# Fitting a minibinder to an archaeal methyltransferase

A surface that mixes nonpolar side chains, exposed backbone and charged groups poses a problem: a partner must cover the nonpolar parts without leaving buried polar groups unsatisfied. Here that surface belongs to a methyltransferase small domain-containing protein from Candidatus Methanomethylicaceae, possibly represented by just one domain. All structures and binding effects below come from computation, not experiment.

Target sequence: MRIRGLEIRVFDGVYPPSEDTFLLMDAVSGERAARGLELCSGTGAVGLSIASRVGEMVAVDLNPAAATNTLLNYRENGMTAHVVVGDLFSPLHGEFDLILMNPPYLPDGDGAPADLAWSGGASGRLIIDRFISEVGDFMSPGGRAYMLQSSLNGIHESIERAESEGLDAQVVGRRDFEFESLVVIRMIRKA

Starting binder, 63 residues: MDKYIFRSKKGDKEISVEKEKLQKMSEEELQKFFEAVYEFTKKEGAEAILETEEGEYPFAIEV

In silico complex, binder last:
């Protein structure tokens, strides 16, 4: 499929570019960086949308089909990313100037424990909370992180958690739908 | 020359591939490779490293 001038293939079992993808793309469209990181890269569409302005891009996904999908989409668009199969930050070291995160929805059947181990539909908090707790360790001094989430996951809670981790968190993108809002939260290290 | 290394956090095992070779793999080859990395990471835990002629760099190389 063609999205904003990019040729994007979507593999079976990989989340297709959607309204959350587009909102995150819009939020980061003005960014430039020497080193960038996209966690939960999926098709790689968000990272690709800014890849020409990022010196080196690292893309991480736990799903091997997504890692393959990301690499092939970068190749198809004449771009290169360092693609890693891994769980969020766990395979990584060092710092990044720009970090992108659209956490996966974790329904039953995708290999995640989305059932009774997580409280009533709020299971998305686990990935969000892990990201917020770790991201500061991977940010360069002038770096920034952009995270997509739904209002159903608790926007205030994310901001409070980020502040408790020493991050300045601000909603920088928003799109309202019938039953939820999507937001992009930008995080930077407090001085 | 440049090589990706996925090195075990638990021991001395690793999987590696030349960067240029990875970028030229077919879709089928990539899927098999990343499935192998997934199983390795699941079993061992792994850190990702870029090896160049100038040394080994974690995937966030400071320049």
């Amino acid at each position: 499929m063609r999205i904003r001038g990019l040729e994007i293939r979507v593999f079976d079992g990989v989340y297709p570019p959607s309204e959350d993808t587009f909102l995150l793309m819009d939020a980061v469209s003005g960014e430039r960086a020497a080193r960038g990181l996209e966690l939960c890269s999926g098709t790689g569409a968000v990272g690709l949308s800014i890849a020409s302005r990022v010196g080196e891009m690292v893309a991480v996904d736990l799903n091997p089909a997504a890692a393959t999908n990301t690499l092939l989409n970068y190749r198809e668009n004449g771009m290169t990313a360092h693609v890693v199969v891994g769980d969020l930050f766990s395979p990584l070291h060092g710092e990044f100037d720009l970090i992108l995160m659209n956490p996966p929805y974790l329904p039953d059947g995708d290999g995640a424990p989305a059932d009774l181990a997580w409280s009533g539909g709020a299971s998305g908090r686990l990935i969000i909370d892990r990201f917020i707790s770790e991201v500061g360790d991977f940010m360069s001094p002038g770096g920034r992180a952009y995270m997509l989430q739904s209002s159903l996951n608790g926007i205030h809670e994310s901001i409070e958690r980020a502040e408790s981790e020493g991050l300045d968190a601000q909603v920088v993108g928003r799109r309202d739908f019938e039953f939820e809002s999507l937001v992009v939260i930008r995080m930077i290290r407090k001085a | 020359m440049d090589k990706y290394i996925f090195r075990s956090k638990k021991g001395d095992k690793e999987i590696s591939v030349e960067k240029e070779k990875l970028q030229k793999m077919s879709e089928e080859e990539l899927q098999k490779f990343f499935e192998a990395v997934y199983e390795f990471t699941k079993k061992e835990g792994a850190e990702a490293i870029l090896e160049t002629e100038e040394g080994e760099y974690p995937f966030a190389i400071e320049v």

The binder's second helix lays Leu30 and Phe34 against the target helix bearing Thr68 and Leu71. Its strands and C-terminal loop meet the target's His82, Val84 and His93. Each mutant is built from, and compared with, the current lead, the best design up to that point.

## Lysine 42 to glutamate

Changing lysine 42 to glutamate is predicted to be neutral, and the change is dropped. Neither side chain, on the second helix, keeps a steady hold on the target, which may be why reversing the charge matters little.

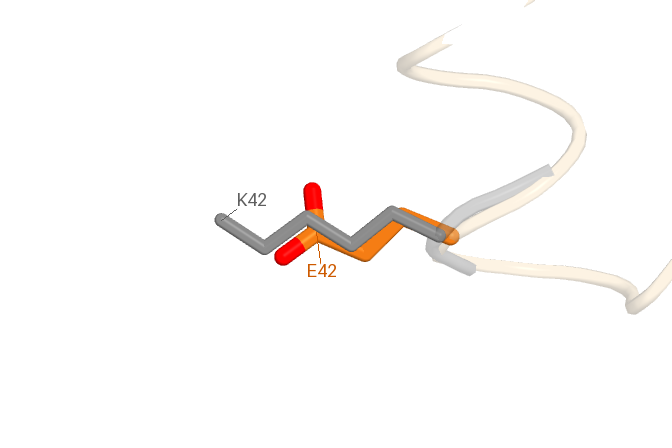
Lysine 42 to glutamate, with old side chain gray and new orange; target residues, blue in close-ups, are too distant to appear. The close-ups each come from a single predicted structure, whose polar contacts are dashed; the discussion ignores those that don't recur across predictions.

## Alanine 60 to proline

Changing alanine 60 to proline is predicted to stabilize the complex, giving a new lead. In the C-terminal loop, alanine only grazes the target's His93, whereas proline nestles against its Arg35, Gly94, Glu95 and Phe96. The ring probably both supplies nonpolar surface and holds the backbone in a suitable bend.

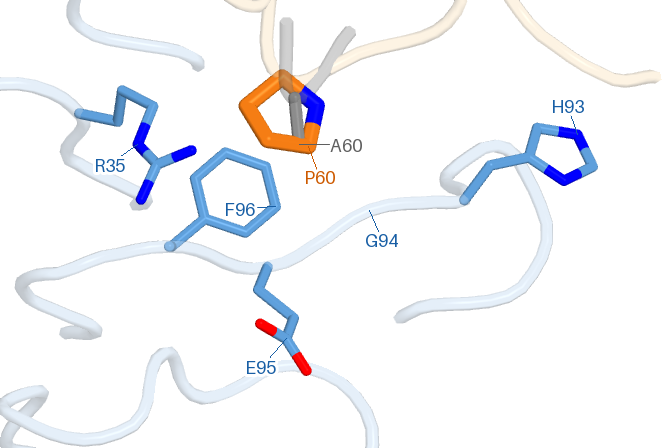
Alanine 60 to proline, with target Arg35 and His93 through Phe96.

## Glutamine 31 to leucine

Replacing glutamine 31 with leucine is predicted to be neutral, so glutamine stays. This second-helix position gives up a hydrogen bond to the target's Thr68 and gains nonpolar contact with its Pro64 and Ala65, apparently an even trade.

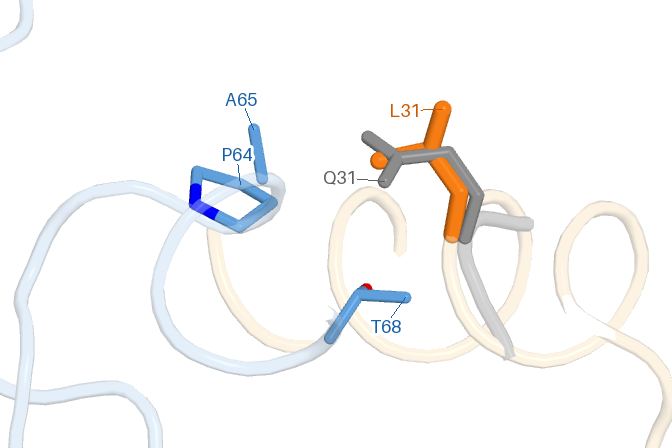
Glutamine 31 to leucine, with target Pro64, Ala65 and Thr68.

## Phenylalanine 6 to tyrosine, glutamine 31 to leucine

Pairing phenylalanine 6 to tyrosine with glutamine 31 to leucine is predicted to be beneficial, and both are kept. On the first strand, Tyr6 preserves the ring contact with the target's Val84 and adds a hydrogen bond to the backbone of its Val85. Leu31 again meets target Pro64 and Ala65, now with a backbone hydrogen bond to Thr68. Since leucine alone is neutral, the tyrosine hydroxyl probably makes the difference, though it may need the leucine.

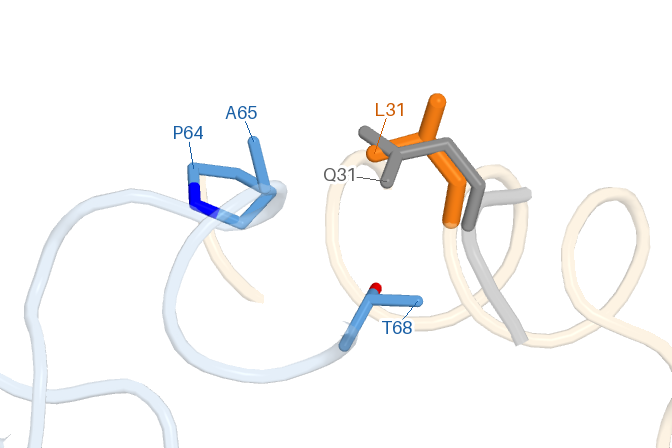
Glutamine 31 to leucine in the double mutant, with target Pro64, Ala65 and Thr68.

## Lysine 19 to arginine

The lysine 19 to arginine mutant ranks level with the current lead and is set aside. Both residues, on the first helix, are positively charged and merely brush the target's His82.

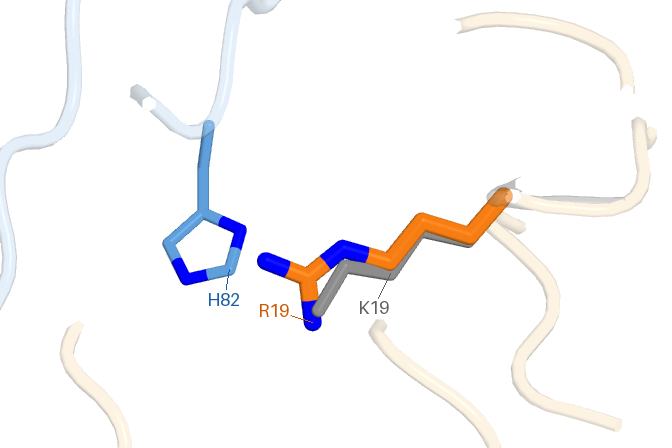
Lysine 19 to arginine, with target His82.

## Leucine 50 to tyrosine

With leucine 50 changed to tyrosine, the binder ranks higher and takes the lead. Leucine on the third strand has no lasting target contact, but tyrosine reaches the target's His82, plausibly because a long, flat side chain suits the imidazole ring. The backbone of binder Ile61 also gains a hydrogen bond to target Glu56.

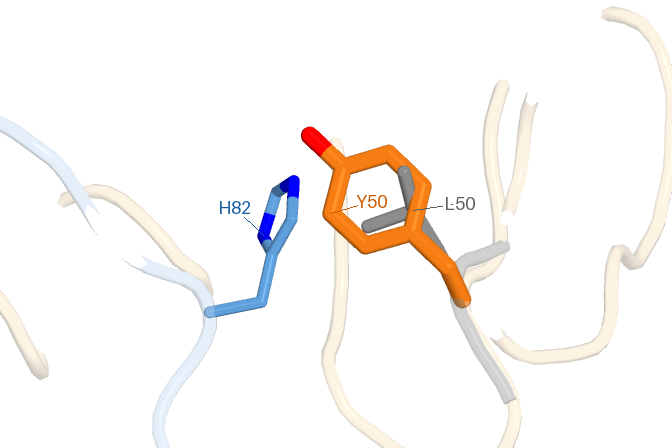
Leucine 50 to tyrosine, with target His82.

## Leucine 31 to arginine, tyrosine 50 to phenylalanine, proline 60 to lysine

Together, leucine 31 to arginine, tyrosine 50 to phenylalanine and proline 60 to lysine are predicted to be deleterious, and none is kept. Arg31 leaves the target's Pro64 and Ala65 for its Phe11 and Thr68, while Phe50 still meets target His82. Lys60 loses all of proline's packing, and binder Ile61 lets go of target Glu56. The loop is a plausible culprit, but this mutant cannot separate the changes.

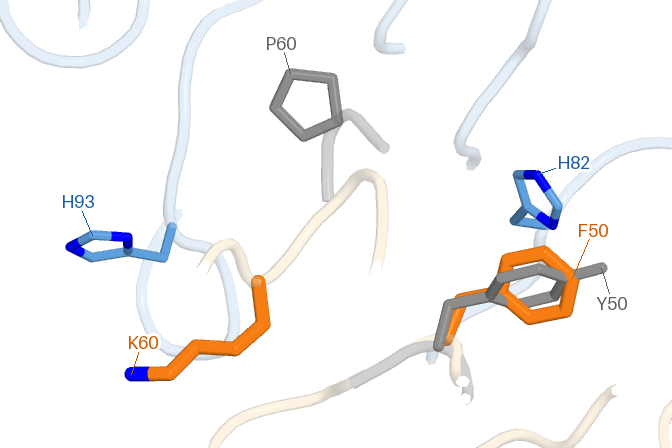
Proline 60 to lysine and tyrosine 50 to phenylalanine, with target His82 and His93 and the old binder overlaid on the new pose.

## Aspartate 12 to glycine, threonine 41 to valine, proline 58 to phenylalanine

Combining aspartate 12 to glycine, threonine 41 to valine and proline 58 to phenylalanine is predicted to stabilize the complex, and all three enter the lead. Loop position 12 stays off the target. Val41, on the second helix, lightly touches target Val85, as threonine does, and also Leu62. Phe58 takes over proline's contact with target His93, offering it an aromatic face, and binder Glu62 settles against target Arg35 and Glu56. No single change can be credited.

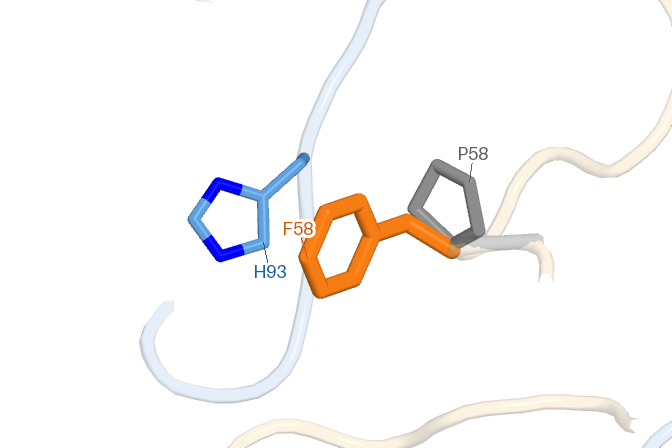
Proline 58 to phenylalanine, with target His93.

## Phenylalanine 34 to alanine, valine 63 to glycine

Changing phenylalanine 34 to alanine and valine 63 to glycine is predicted to be strongly deleterious, and both are discarded. The mutant cannot be placed reliably on the target. In the current lead, Phe34 fills a largely nonpolar patch formed by target Pro64, Ala67, Thr68, Leu71, Val83 and Val85, while the terminal Val63 only skims target Arg35. Losing the ring is the likelier cause, although it is not tested alone.

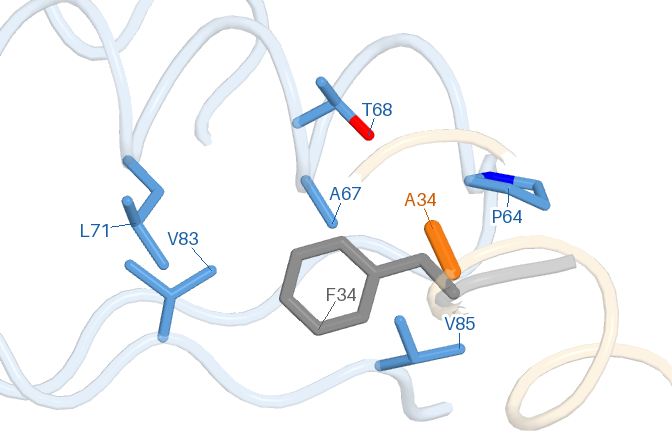
Phenylalanine 34 to alanine, overlaid on the earlier pose, with target Pro64, Ala67, Thr68, Leu71, Val83 and Val85.

## Phenylalanine 59 to threonine

The phenylalanine 59 to threonine mutant ranks lower and is not kept. Phe59 covers the target's Val58, His82 and Val84 and forms a backbone-to-backbone hydrogen bond with its His93. The small, polar threonine retains none of this, and binder Pro60 slips off target Gly94 through Phe96, suggesting that the ring anchors the surrounding loop.

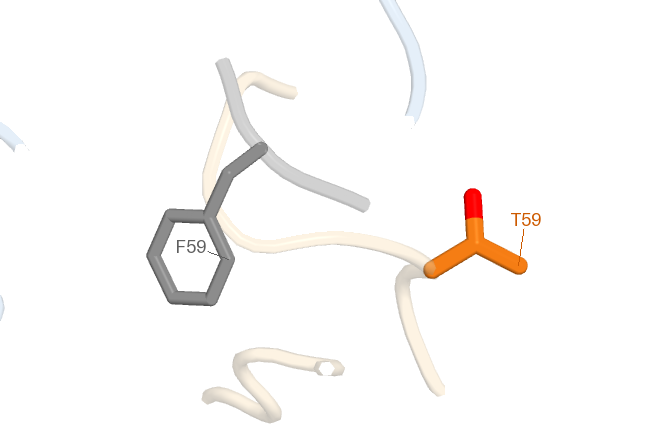
Phenylalanine 59 to threonine, with the old binder overlaid on the new pose and no target residue near enough to draw.

## Leucine 30 to glycine, leucine 31 to serine

Changing leucine 30 to glycine and leucine 31 to serine is predicted to destabilize the complex, so both leucines remain. Leu30 rests on target Thr68, Leu71 and Leu72, and Leu31 on Pro64 and Ala65; their replacements scarcely reach Thr68. Lost nonpolar burial probably contributes, and glycine may also loosen the binder's helix.

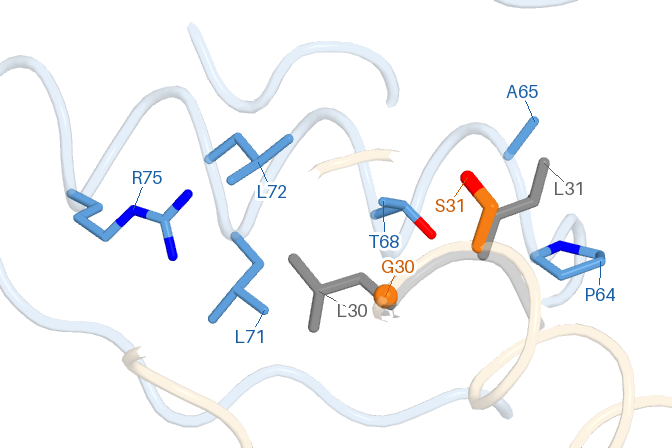
Leucine 30 to glycine and leucine 31 to serine, with target Pro64, Ala65, Thr68, Leu71, Leu72 and Arg75.

## Phenylalanine 58 to methionine

Exchanging phenylalanine 58 for methionine is predicted to be deleterious, and the lead stands. Methionine still lies against the target's His93, but binder Glu47 loses its hydrogen bond to that histidine. A rigid aromatic ring may position His93 better than a flexible chain does.

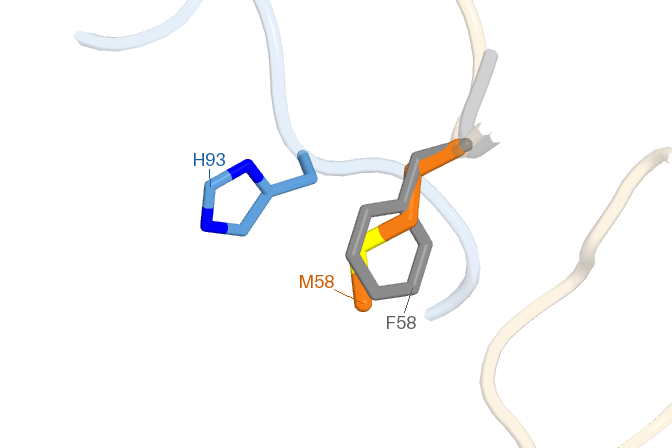
Phenylalanine 58 to methionine, with target His93.

## Proline 60 to tryptophan

The proline 60 to tryptophan mutant ranks far lower and is dropped. The indole keeps target Arg35 and Phe96, exchanging Gly94 and Glu95 for Glu56, Val58 and His82. However, binder Phe59 and Ile61 lose their backbone hydrogen bonds to target His93 and Glu56, respectively. Broad contact seems unable to compensate for a disturbed loop.

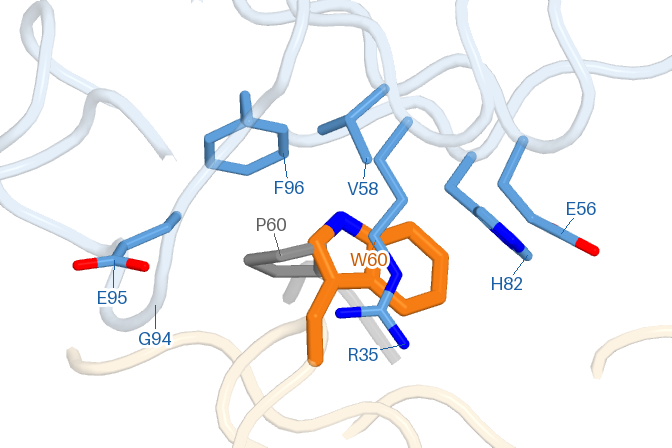
Proline 60 to tryptophan, with target Arg35, Glu56, Val58, His82 and Gly94 through Phe96.

## Valine 63 to proline

Changing valine 63 to proline is predicted to be neutral and is not adopted. Valine's glancing contact with target Arg35 becomes a backbone hydrogen bond, perhaps worth little at a chain end where water can compete.

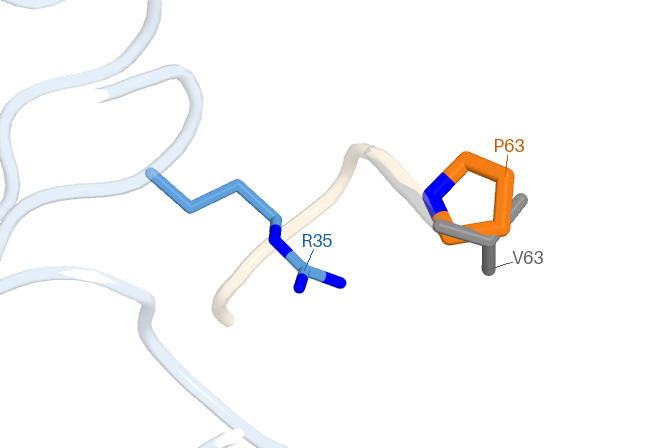
Valine 63 to proline, with target Arg35.

## Proline 60 to valine

Replacing proline 60 with valine is predicted to destabilize the complex severely, so proline stays. Valine holds none of proline's contacts, and binder Ile61 shifts from target Glu56 and His82 to Gly94. Since valine is nonpolar and similar in size, proline's advantage probably lies in its backbone constraint.

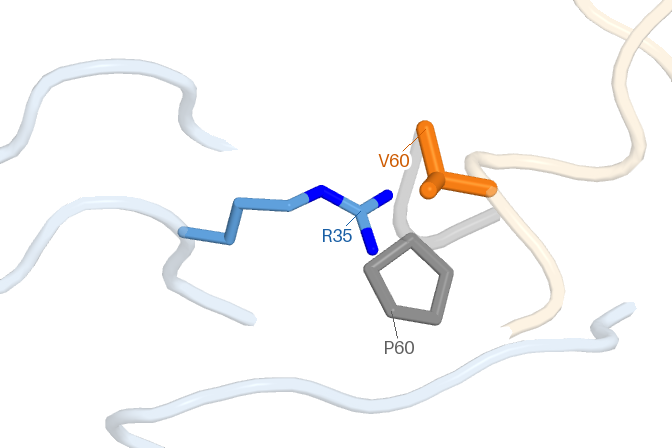
Proline 60 to valine, with target Arg35 and the old binder overlaid on the new pose.

## Alanine 46 to leucine

Changing alanine 46 to leucine is predicted to be strongly deleterious, and alanine is retained. On the third strand, alanine lightly touches target Ser90 and Pro91, and leucine does no more at Val85 and Pro91. Binder Glu47 stops packing against target His93, and Ile61 loses its hydrogen bond to target Glu56. Crowding is possible, but the contacts do not explain so large a penalty.

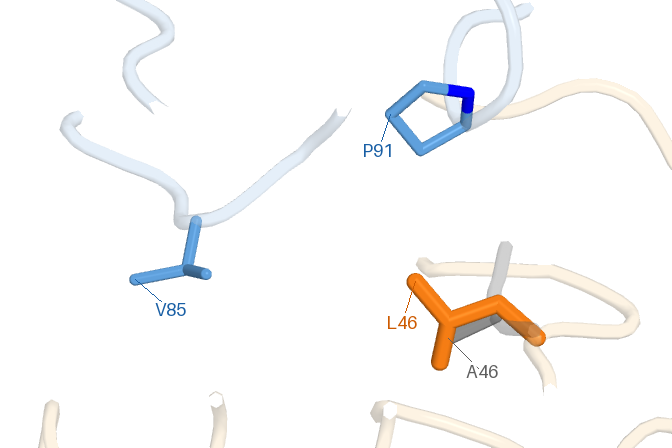
Alanine 46 to leucine, with target Val85 and Pro91.

## Glutamate 27 to alanine

The glutamate 27 to alanine mutant ranks about the same, leaving the lead unchanged. This second-helix position loses a salt bridge to target Arg9 and contact with Leu72, keeping only Phe11. The ion pair may barely repay the cost of shedding water.

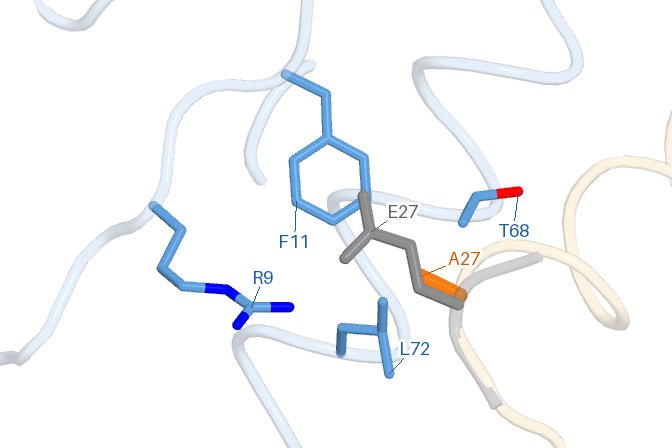
Glutamate 27 to alanine, with target Arg9, Phe11, Thr68 and Leu72.

## The resulting design

The best design carries Tyr6, Gly12, Leu31, Val41, Tyr50, Phe58 and Pro60. It ranks far higher than the starting binder, and its interface is predicted with confidence.

Final sequence: MDKYIYRSKKGGKEISVEKEKLQKMSEEELLKFFEAVYEFVKKEGAEAIYETEEGEYFFPIEV

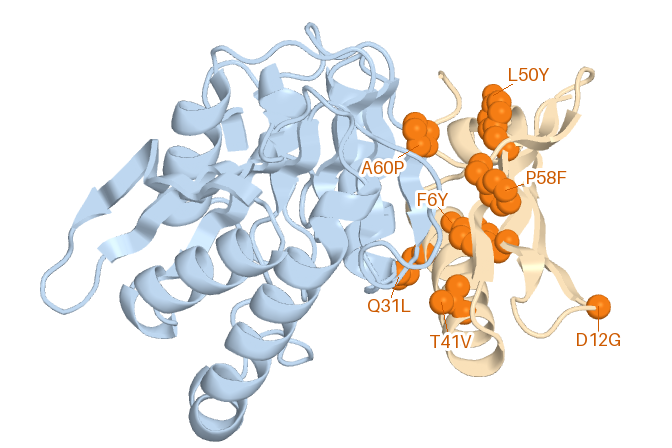
The final complex, with target pale blue, binder pale orange and changed side chains as orange spheres.

## What this target wants

On the binder's second helix, the predictions favor large nonpolar side chains: Phe34 in the patch between target Pro64, Leu71 and Val85, with Leu30 alongside. Position 31 accepts leucine or glutamine. Along the target strand, they favor Tyr50 against His82, Phe59 over Val58 and Val84, and probably Tyr6 for its hydrogen bond to the Val85 backbone. In the C-terminal loop, they favor Phe58 against target His93 and Pro60 beside target Arg35 and Phe96.

The predictions argue against shrinking the nonpolar anchors, replacing Pro60 or enlarging Ala46. The charge changes at binder positions 27 and 42 matter little, suggesting that this site chiefly rewards nonpolar fit and a well-placed loop backbone.